# Designing a minibinder against a 3-hydroxyacyl-CoA dehydrogenase C-terminal domain

The starting design is an 88-residue minibinder, modelled against a 3-hydroxyacyl-CoA dehydrogenase C-terminal domain-containing protein from Verrucomicrobiota.

Target: MPRMKLVEVVRAPQTSDATLAAAVRFVQSIGKLPVVVKDSPGFVVNRILLPYLVRAGQLFSDGHDPETIDNCMLDFGMPMGPLRLLDEVGLDVSLHVAKTLSTAFPDRMEIPSILNELVEKGLLGKKSNEGFYLYEKGKTKPNPNIQPGASPQSSAQKIQDELTALMSEEAARCLDEGVASSAADIDFAMVMGTGYAPFRGGPLRHAHDTNLLKRSFY

Starting design: EDIKRKVRVVFEAYYDDDDGGRWLILKLSGYIDDDDDEDELIDEIELKFFHWDEEEGEEILEELKNDDRWERFKREFKRLLKKKIREI

Structure prediction before any mutation:
């Protein structure tokens, strides 16, 4: 996985404009990409990404095959499907982040039991060679040792629409709460921080272009 | 400005497990140190390096500890802090 270059530059109420500018220049000088945000749980990237990731885990529990879930998001333009990304991050790390965000935003996501189950079994994703997928000598396949639930069924398009909407909705909340100063900053953070479908321009550009949330952001 | 107030600058580097996963945090905070009262926070800035790999965070921190660019930023923060305090 390519190393992330994004640095969230956190502005507090006491942060002077001069100090902020100096911090941005420092981040750029070390070859990183700054985005200015205010202090908020999960900041921008994790706050937007986690509802999407945990919902994908719930869709697996509901009965959707891992490849159906992940391939629809590859078709959308994500560099990696959400279950594959959970394995890449590590299921233990993802579970910890989800619990932290769920405490901060109690009504925003429900952590699927499958995440707890896999972590309890030591199935932590790529770093343990097994999670939602098996990782064997350069090959990756759905994990035959776990089963999705019994009650599908949304179409691949409905899954894609649901998952993309979750990111756009949380991005809009970040904008409305002033976590970042513009839709462009939030979209930049998501493209550069997660590889969000770059040709779509980010979750708020996507929502704007498709009228997904029935409002303009640009 | 006959009496100079003591300025206290705190530089922190740590991993944040409680706020959204594994972030390397570099935080700079500047205070007026008042013998009689609580310290007054005058300026602060926080940098969050998003990383997926525990070893990457440690490597970034080690590279920065003796980096001239990091040292220049810390000096600039102190300079800007003192300037802001004089304006108070």
């Amino acid at each position: 996985m390519p190393r992330m270059k994004l640095v969230e530059v956190v502005r507090a109420p006491q942060t002077s404009d001069a100090t902020l500018a100096a911090a941005v220049r420092f981040v750029q000088s070390i070859g990183k990409l700054p985005v200015v945000v205010k202090d908020s749980p999960g900041f921008v990237v994790n706050r937007i990404l986690l509802p999407y990731l945990v919902r994908a885990g719930q869709l697996f529990s509901d009965g959707h095959d891992p490849e159906t879930i992940d391939n629809c998001m590859l078709d959308f333009g994500m560099p990696m499907g959400p279950l594959r990304l959970l394995d890449e991050v590590g299921l233990d790390v993802s579970l910890h982040v989800a619990k932290t965000l769920s405490t901060a935003f109690p009504d925003r996501m429900e952590i699927p039991s499958i995440l707890n189950e896999l972590v309890e079994k030591g199935l932590l994703g790529k770093k343990s060679n097994e999670g939602f997928y098996l990782y064997e000598k350069g090959k990756t396949k759905p994990n035959p040792n776990i089963q999705p639930g019994a009650s599908p069924q949304s179409s691949a398009q409905k899954i894609q629409d649901e998952l993309t909407a979750l990111m756009s909705e949380e991005a809009a909340r970040c904008l409305d709460e002033g976590v970042a100063s513009s839709a462009a900053d939030i979209d930049f953070a998501m493209v550069m921080g997660t590889g969000y479908a770059p040709f779509r321009g980010g979750p708020l550009r996507h929502a704007h272009d498709t009228n997904l949330l029935k409002r303009s952001f640009y | 400005e006959d009496i100079k107030r003591k300025v206290r600058v705190v530089f922190e580097a740590y991993y944040d497990d409680d706020d959204g996963g594994r972030w390397l945090i570099l935080k700079l905070s500047g205070y007026i140190d008042d013998d009689d009262d609580e310290d007054e926070l005058i300026d602060e800035i926080e940098l969050k390096f998003f990383h997926w790999d525990e070893e990457e965070g440690e490597e970034i921190l080690e590279e920065l500890k003796n980096d001239d660019r990091w040292e220049r930023f810390k000096r600039e923060f102190k300079r800007l802090l003192k300037k802001k305090i004089r304006e108070i």

The binder's third strand pairs with the target strand running from Leu6 to Val10. Binder Ile45, Leu47 and Phe49 face a nonpolar surface formed by that strand and the target helix from Ala18 to Ile30. The binder's third helix lies against this helix, while its loops reach toward target Met1, Val89 and Val93. All structures and outcomes here come from computation rather than experiment.

## Step 1: D53E

If D53E is made, binding is likely to be comparable to that of the starting design. Asp53, in a binder loop, has no lasting contact with the target. The longer glutamate brings its negative charge near target Glu88, at no evident cost. The starting design is retained.

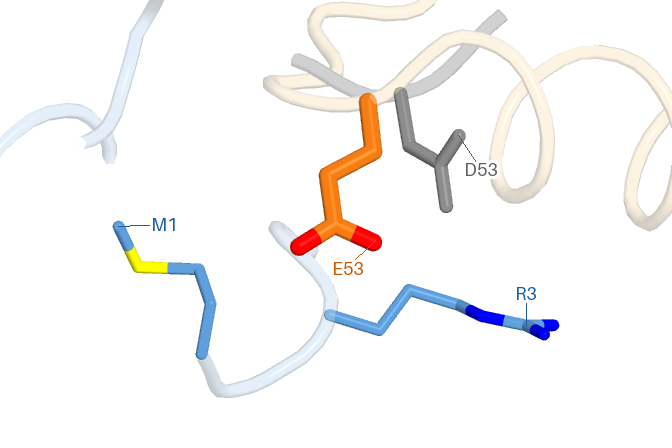
D53E near target Met1 and Arg3, with the old side chain gray, the new one orange and target residues blue. Here and below, any dashes link polar atoms that lie close in one sampled model; a bond that most other predictions lack is treated as absent in the text.

## Step 2: D43E

The D43E variant shows unchanged predicted binding. Asp43, on the binder's third strand, hydrogen-bonds to target Ser16 and Thr19. Glutamate preserves these bonds and also rests against target Thr15, while binder Trp52 loses contact with target Met4. Either acid appears to fit, and aspartate stays.

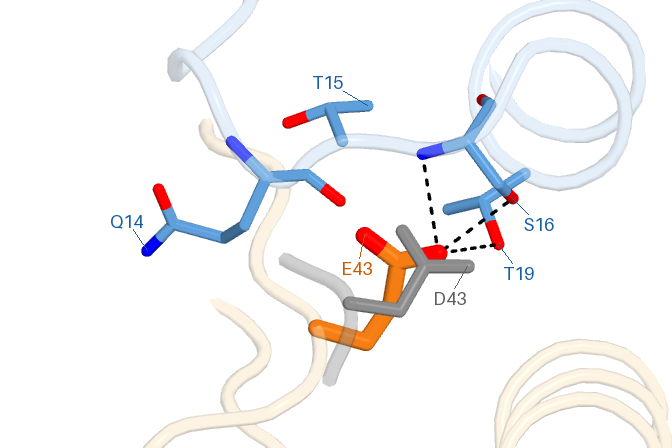
D43E beside target Thr15, Ser16 and Thr19.

## Step 3: G20M/L47W

When G20M/L47W is applied, predicted binding holds steady. Binder loop residue Gly20 only grazes the target, whereas methionine reaches target Asn46, Leu50, Val89, Ser94 and Val97. On the binder strand, Trp47 keeps leucine's contacts with target Val9, Phe26 and Val27, adds Val7 and Ala23, and hydrogen-bonds to the Ala23 backbone. The contacts do not explain why this extra packing brings no gain. Neither mutation is kept.

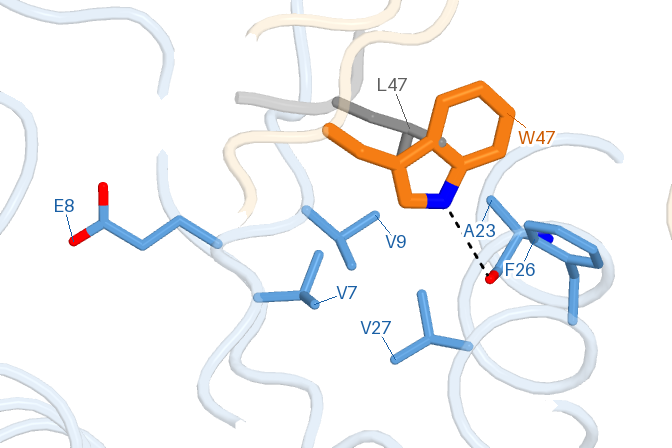
L47W among target Val7, Val9, Ala23, Phe26 and Val27.

## Step 4: L41K/D43P

The predicted affinity of L41K/D43P trails that of the best design so far. On the binder strand, Lys41 gives up leucine's contact with target Gln14, and Pro43 loses the hydrogen bonds to target Ser16 and Thr19. Proline lacks an amide hydrogen and restricts the backbone, so it may distort the strand, but its effect cannot be separated from lysine's. Both are discarded.

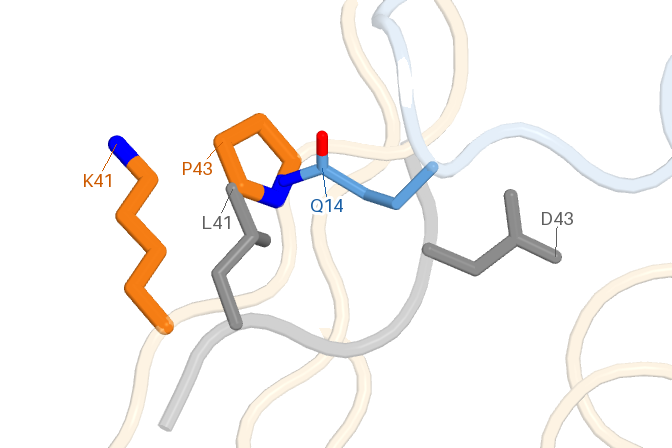
L41K/D43P near target Gln14, with the old binder superimposed on the new pose.

## Step 5: F50H

With F50H, binding is likely to be comparable. Histidine at this binder strand position still lies against target Met4 and adds a hydrogen bond to target Asn46. Binder Trp23 gains contact with target Phe43, while binder Trp52 leaves Met4. The site seems to accept a polar ring as readily as a nonpolar one. Phe50 remains.

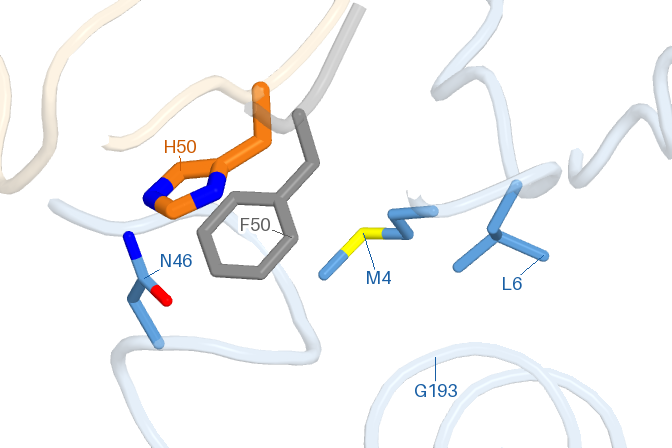
F50H with target Met4, Leu6, Asn46 and Gly193.

## Step 6: E44T/E46T

The E44T/E46T variant shows improved predicted binding and becomes the best design so far. Both binder strand positions keep their backbone hydrogen bonds, residue 44 to target Thr15 and residue 46 to target Val10. Thr46 still sits against Val10, and Thr44 loses glutamate's contact with target Ala12.

New contacts therefore do not account for the gain. Threonine is β-branched and favors extended backbones, so it may steady the paired strand. Removing two negative charges may also help. Neither mutation can be credited alone, and both are carried forward.

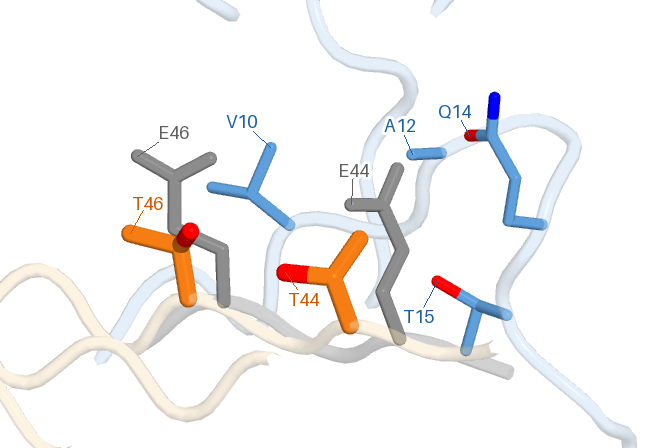
E44T/E46T alongside target Val10, Ala12, Gln14 and Thr15.

## Step 7: L47K/F77Q

When L47K/F77Q is applied, predicted binding weakens sharply. On the binder strand, Lys47 still meets target Phe26 and Val27 but loses Val9. Gln77, in the binder's third helix, keeps phenylalanine's contact with target Thr19 and adds a hydrogen bond to it. Binder Arg69 and Lys84 lose contacts with target Phe26 and Gln14, respectively.

A charge on this nonpolar surface is a plausible cause, consistent with the tolerance of tryptophan in step 3. Losing the Phe77 ring may also contribute. Both mutations are dropped.

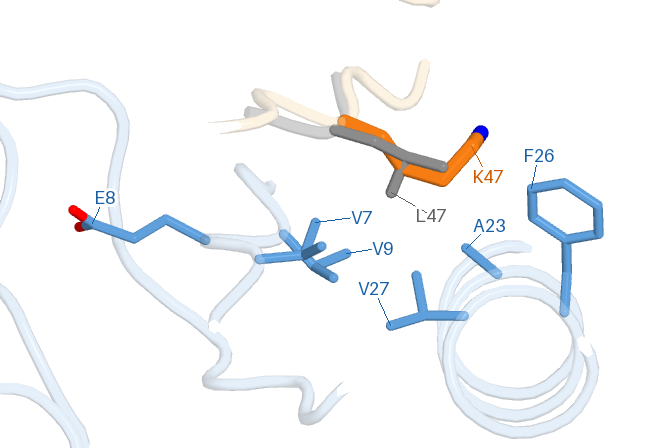
L47K among target Val7, Val9, Ala23, Phe26 and Val27.

## Step 8: F73L

The predicted affinity of F73L about equals that of the best design so far. Phe73, in the binder's third helix, covers target Ala22, Ala23 and Phe26. Leucine misses Ala23 but keeps the others, suggesting that a smaller nonpolar side chain suffices. Phe73 is retained.

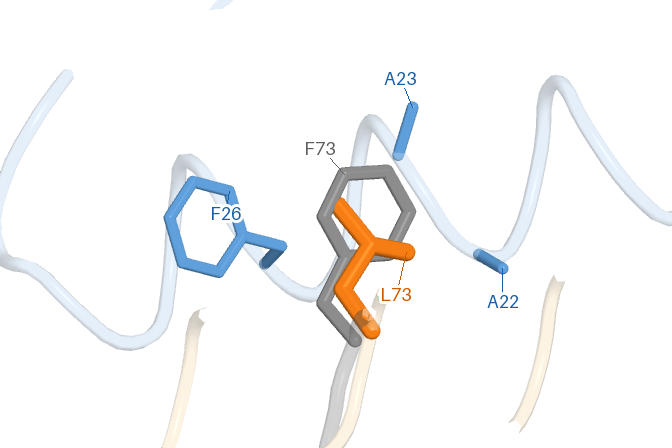
F73L against target Ala22, Ala23 and Phe26.

## Step 9: D43E

If D43E is made in the design carrying Thr44 and Thr46, binding is likely to be comparable. Glutamate again preserves the hydrogen bonds to target Ser16 and Thr19 and reaches target Thr15. Binder Phe50 also meets target Gly193. The altered neighbors evidently create no preference for the longer acid, and Asp43 stays.

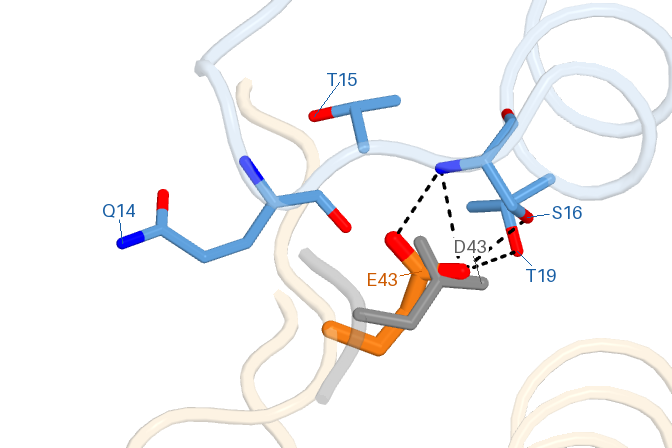
D43E with target Gln14, Thr15, Ser16 and Thr19.

## Step 10: D18K/F73L

The D18K/F73L variant shows essentially unchanged predicted binding. Binder loop residue Asp18 hydrogen-bonds to target His96, which lysine only brushes. Leu73 again loses target Ala23, and binder Trp23 leaves target Asn46. Since F73L alone is neutral, the bond to His96 appears dispensable. Neither mutation is adopted.

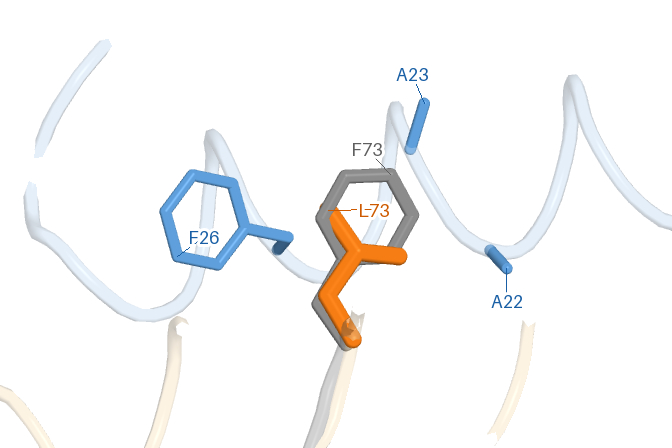
F73L beside target Ala22, Ala23 and Phe26.

## Step 11: I45V

When I45V is applied, predicted binding stays much the same. Valine, one carbon shorter, keeps this binder strand position against target Thr19 and Ala23 but exchanges Val9 for Thr15. Both side chains are nonpolar and β-branched, which probably makes them interchangeable here. Ile45 remains.

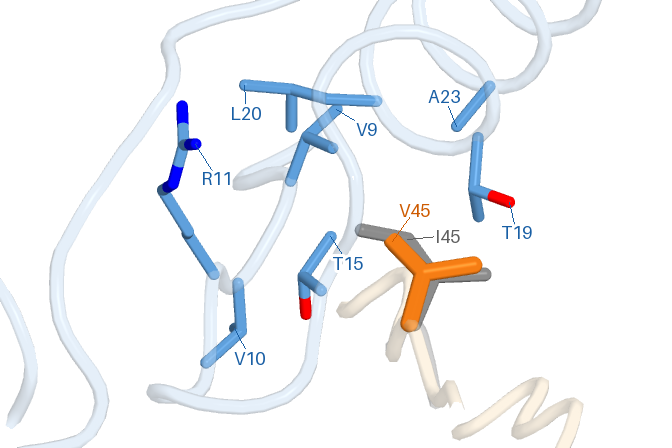
I45V near target Val9, Thr15, Thr19 and Ala23.

## Step 12: D19L

The predicted affinity of D19L matches that of the best design so far. Binder loop residue Asp19 lies just within reach of target Asn46 and Val97. Leu19 hydrogen-bonds to Asn46 through its backbone, but its nonpolar side chain finds no firm packing. It is not kept.

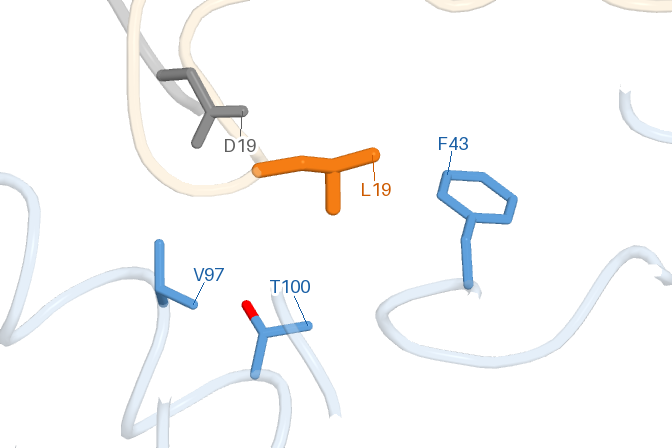
D19L near target Phe43, Val97 and Thr100, with the old binder superimposed on the new pose.

## Step 13: L41V

With L41V, binding is likely to be comparable. The shorter side chain on the binder strand all but loses contact with target Gln14. That contact thus seems minor, and its loss alone is unlikely to explain step 4. Leu41 stays.

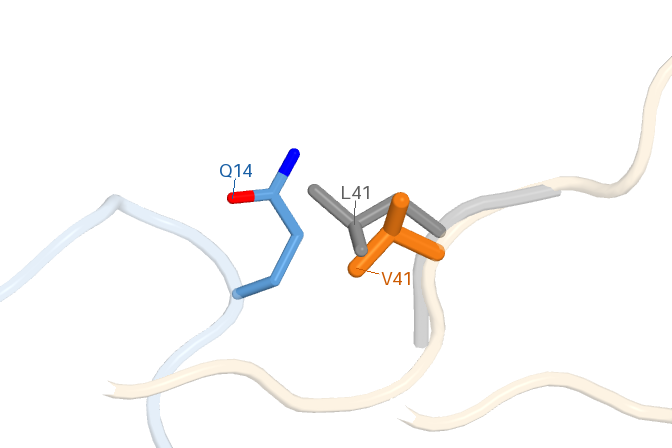
L41V next to target Gln14.

## Step 14: W70L

The W70L variant shows improved predicted binding and becomes the best design so far. In the binder's third helix, both tryptophan and leucine rest against target Phe26. The differences lie elsewhere: binder Asp18 gains contact with target Thr100, and binder Asp19 hydrogen-bonds to target Asn46. Binder Trp23 moves from Asn46 to target Val89, and binder Trp52 leaves target Leu85.

The smaller, helix-favoring leucine may let the binder settle differently, although the local contacts do not establish this. W70L is carried forward.

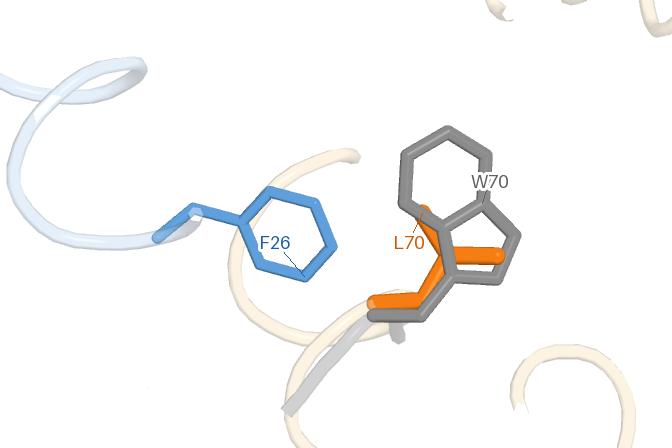
W70L against target Phe26.

## Step 15: D43G

When D43G is applied, predicted binding persists at about the same level. Without a side chain, binder residue 43 loses its hydrogen bonds to target Ser16 and Thr19, and binder Lys84 loses its bond to the target Gln14 backbone. These bonds apparently contribute little overall. The setback in step 4 therefore more likely reflects proline's rigidity, the added lysine, or both. Asp43 is retained.

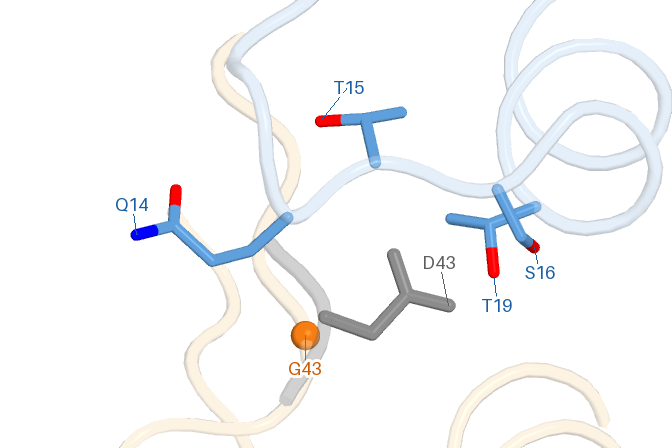
D43G near target Gln14, Thr15, Ser16 and Thr19.

## Step 16: L80I

The predicted affinity of L80I is level with that of the best design so far. Either isomer in the binder's third helix contacts target Ala18. Nearby, binder Glu76 gains contact with target Ala22 and a salt bridge to target Arg25, without evident benefit. Leu80 stays.

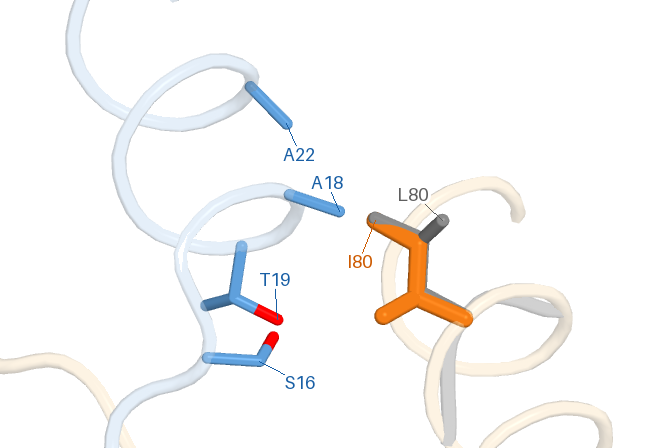
L80I with target Ser16, Ala18, Thr19 and Ala22.

## Step 17: E56R

If E56R is made, binding is likely to be poorer. Glu56, in the binder's second helix, lies against target Arg3, and arginine puts a positive charge beside that positive residue. Binder Trp52 gains contact with target Val89 but loses its hydrogen bond to the target Pro2 backbone, and the contacts gained by binder Asp18 and Asp19 in step 14 disappear. Repulsion probably unsettles this region. Glu56 is kept.

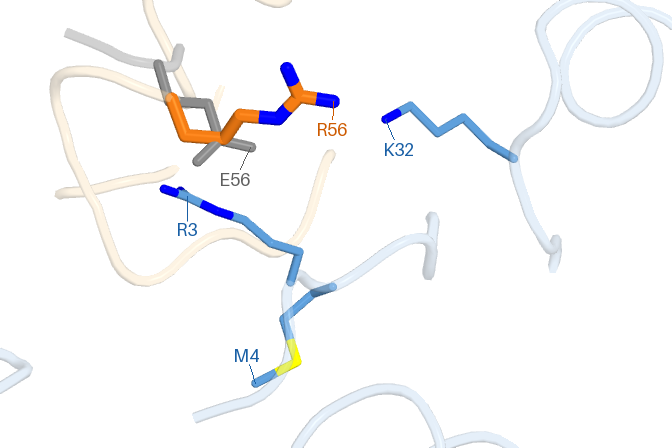
E56R near target Arg3, Met4 and Lys32.

## What the target asks of a binder

The best design overall is E44T/E46T/W70L, from step 14. It has a confidently modelled interface and is predicted to bind far better than the starting design.

Final design: EDIKRKVRVVFEAYYDDDDGGRWLILKLSGYIDDDDDEDELIDTITLKFFHWDEEEGEEILEELKNDDRLERFKREFKRLLKKKIREI

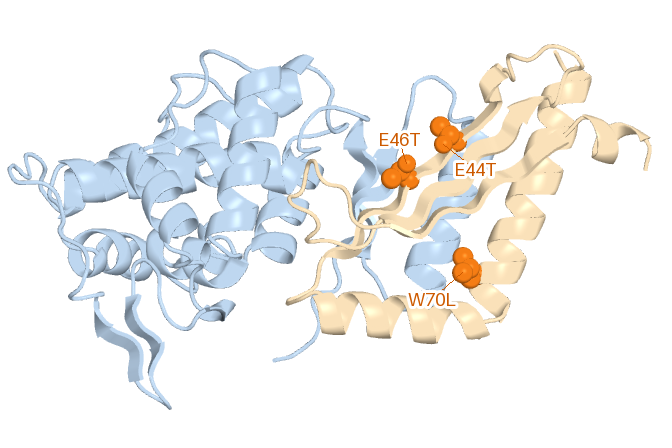
The final complex, with the target pale blue, the binder pale orange and the side chains that differ from the start as orange spheres.

The predictions favor a binder strand whose backbone pairs with target Leu6, Glu8 and Val10, with threonines at binder positions 44 and 46 preferred to glutamates when changed together. Nonpolar side chains at binder positions 45, 47, 49, 70, 73 and 77 cover the surface around target Val7, Val9, Thr19, Ala23, Phe26 and Ile30. Extra bulk is not necessarily rewarded: valine serves at 45, leucine serves at 73, and leucine outperforms tryptophan at 70.

Near target Arg3, the predictions favor acidic residues, supplied by binder Glu56, Glu59 and Glu63. Binder positions 18, 19 and 53 seem permissive, and position 43 accepts aspartate, glutamate or glycine. The changes to avoid are a positive charge beside target Arg3, lysine at binder position 47 together with glutamine at 77, and lysine at 41 together with proline at 43.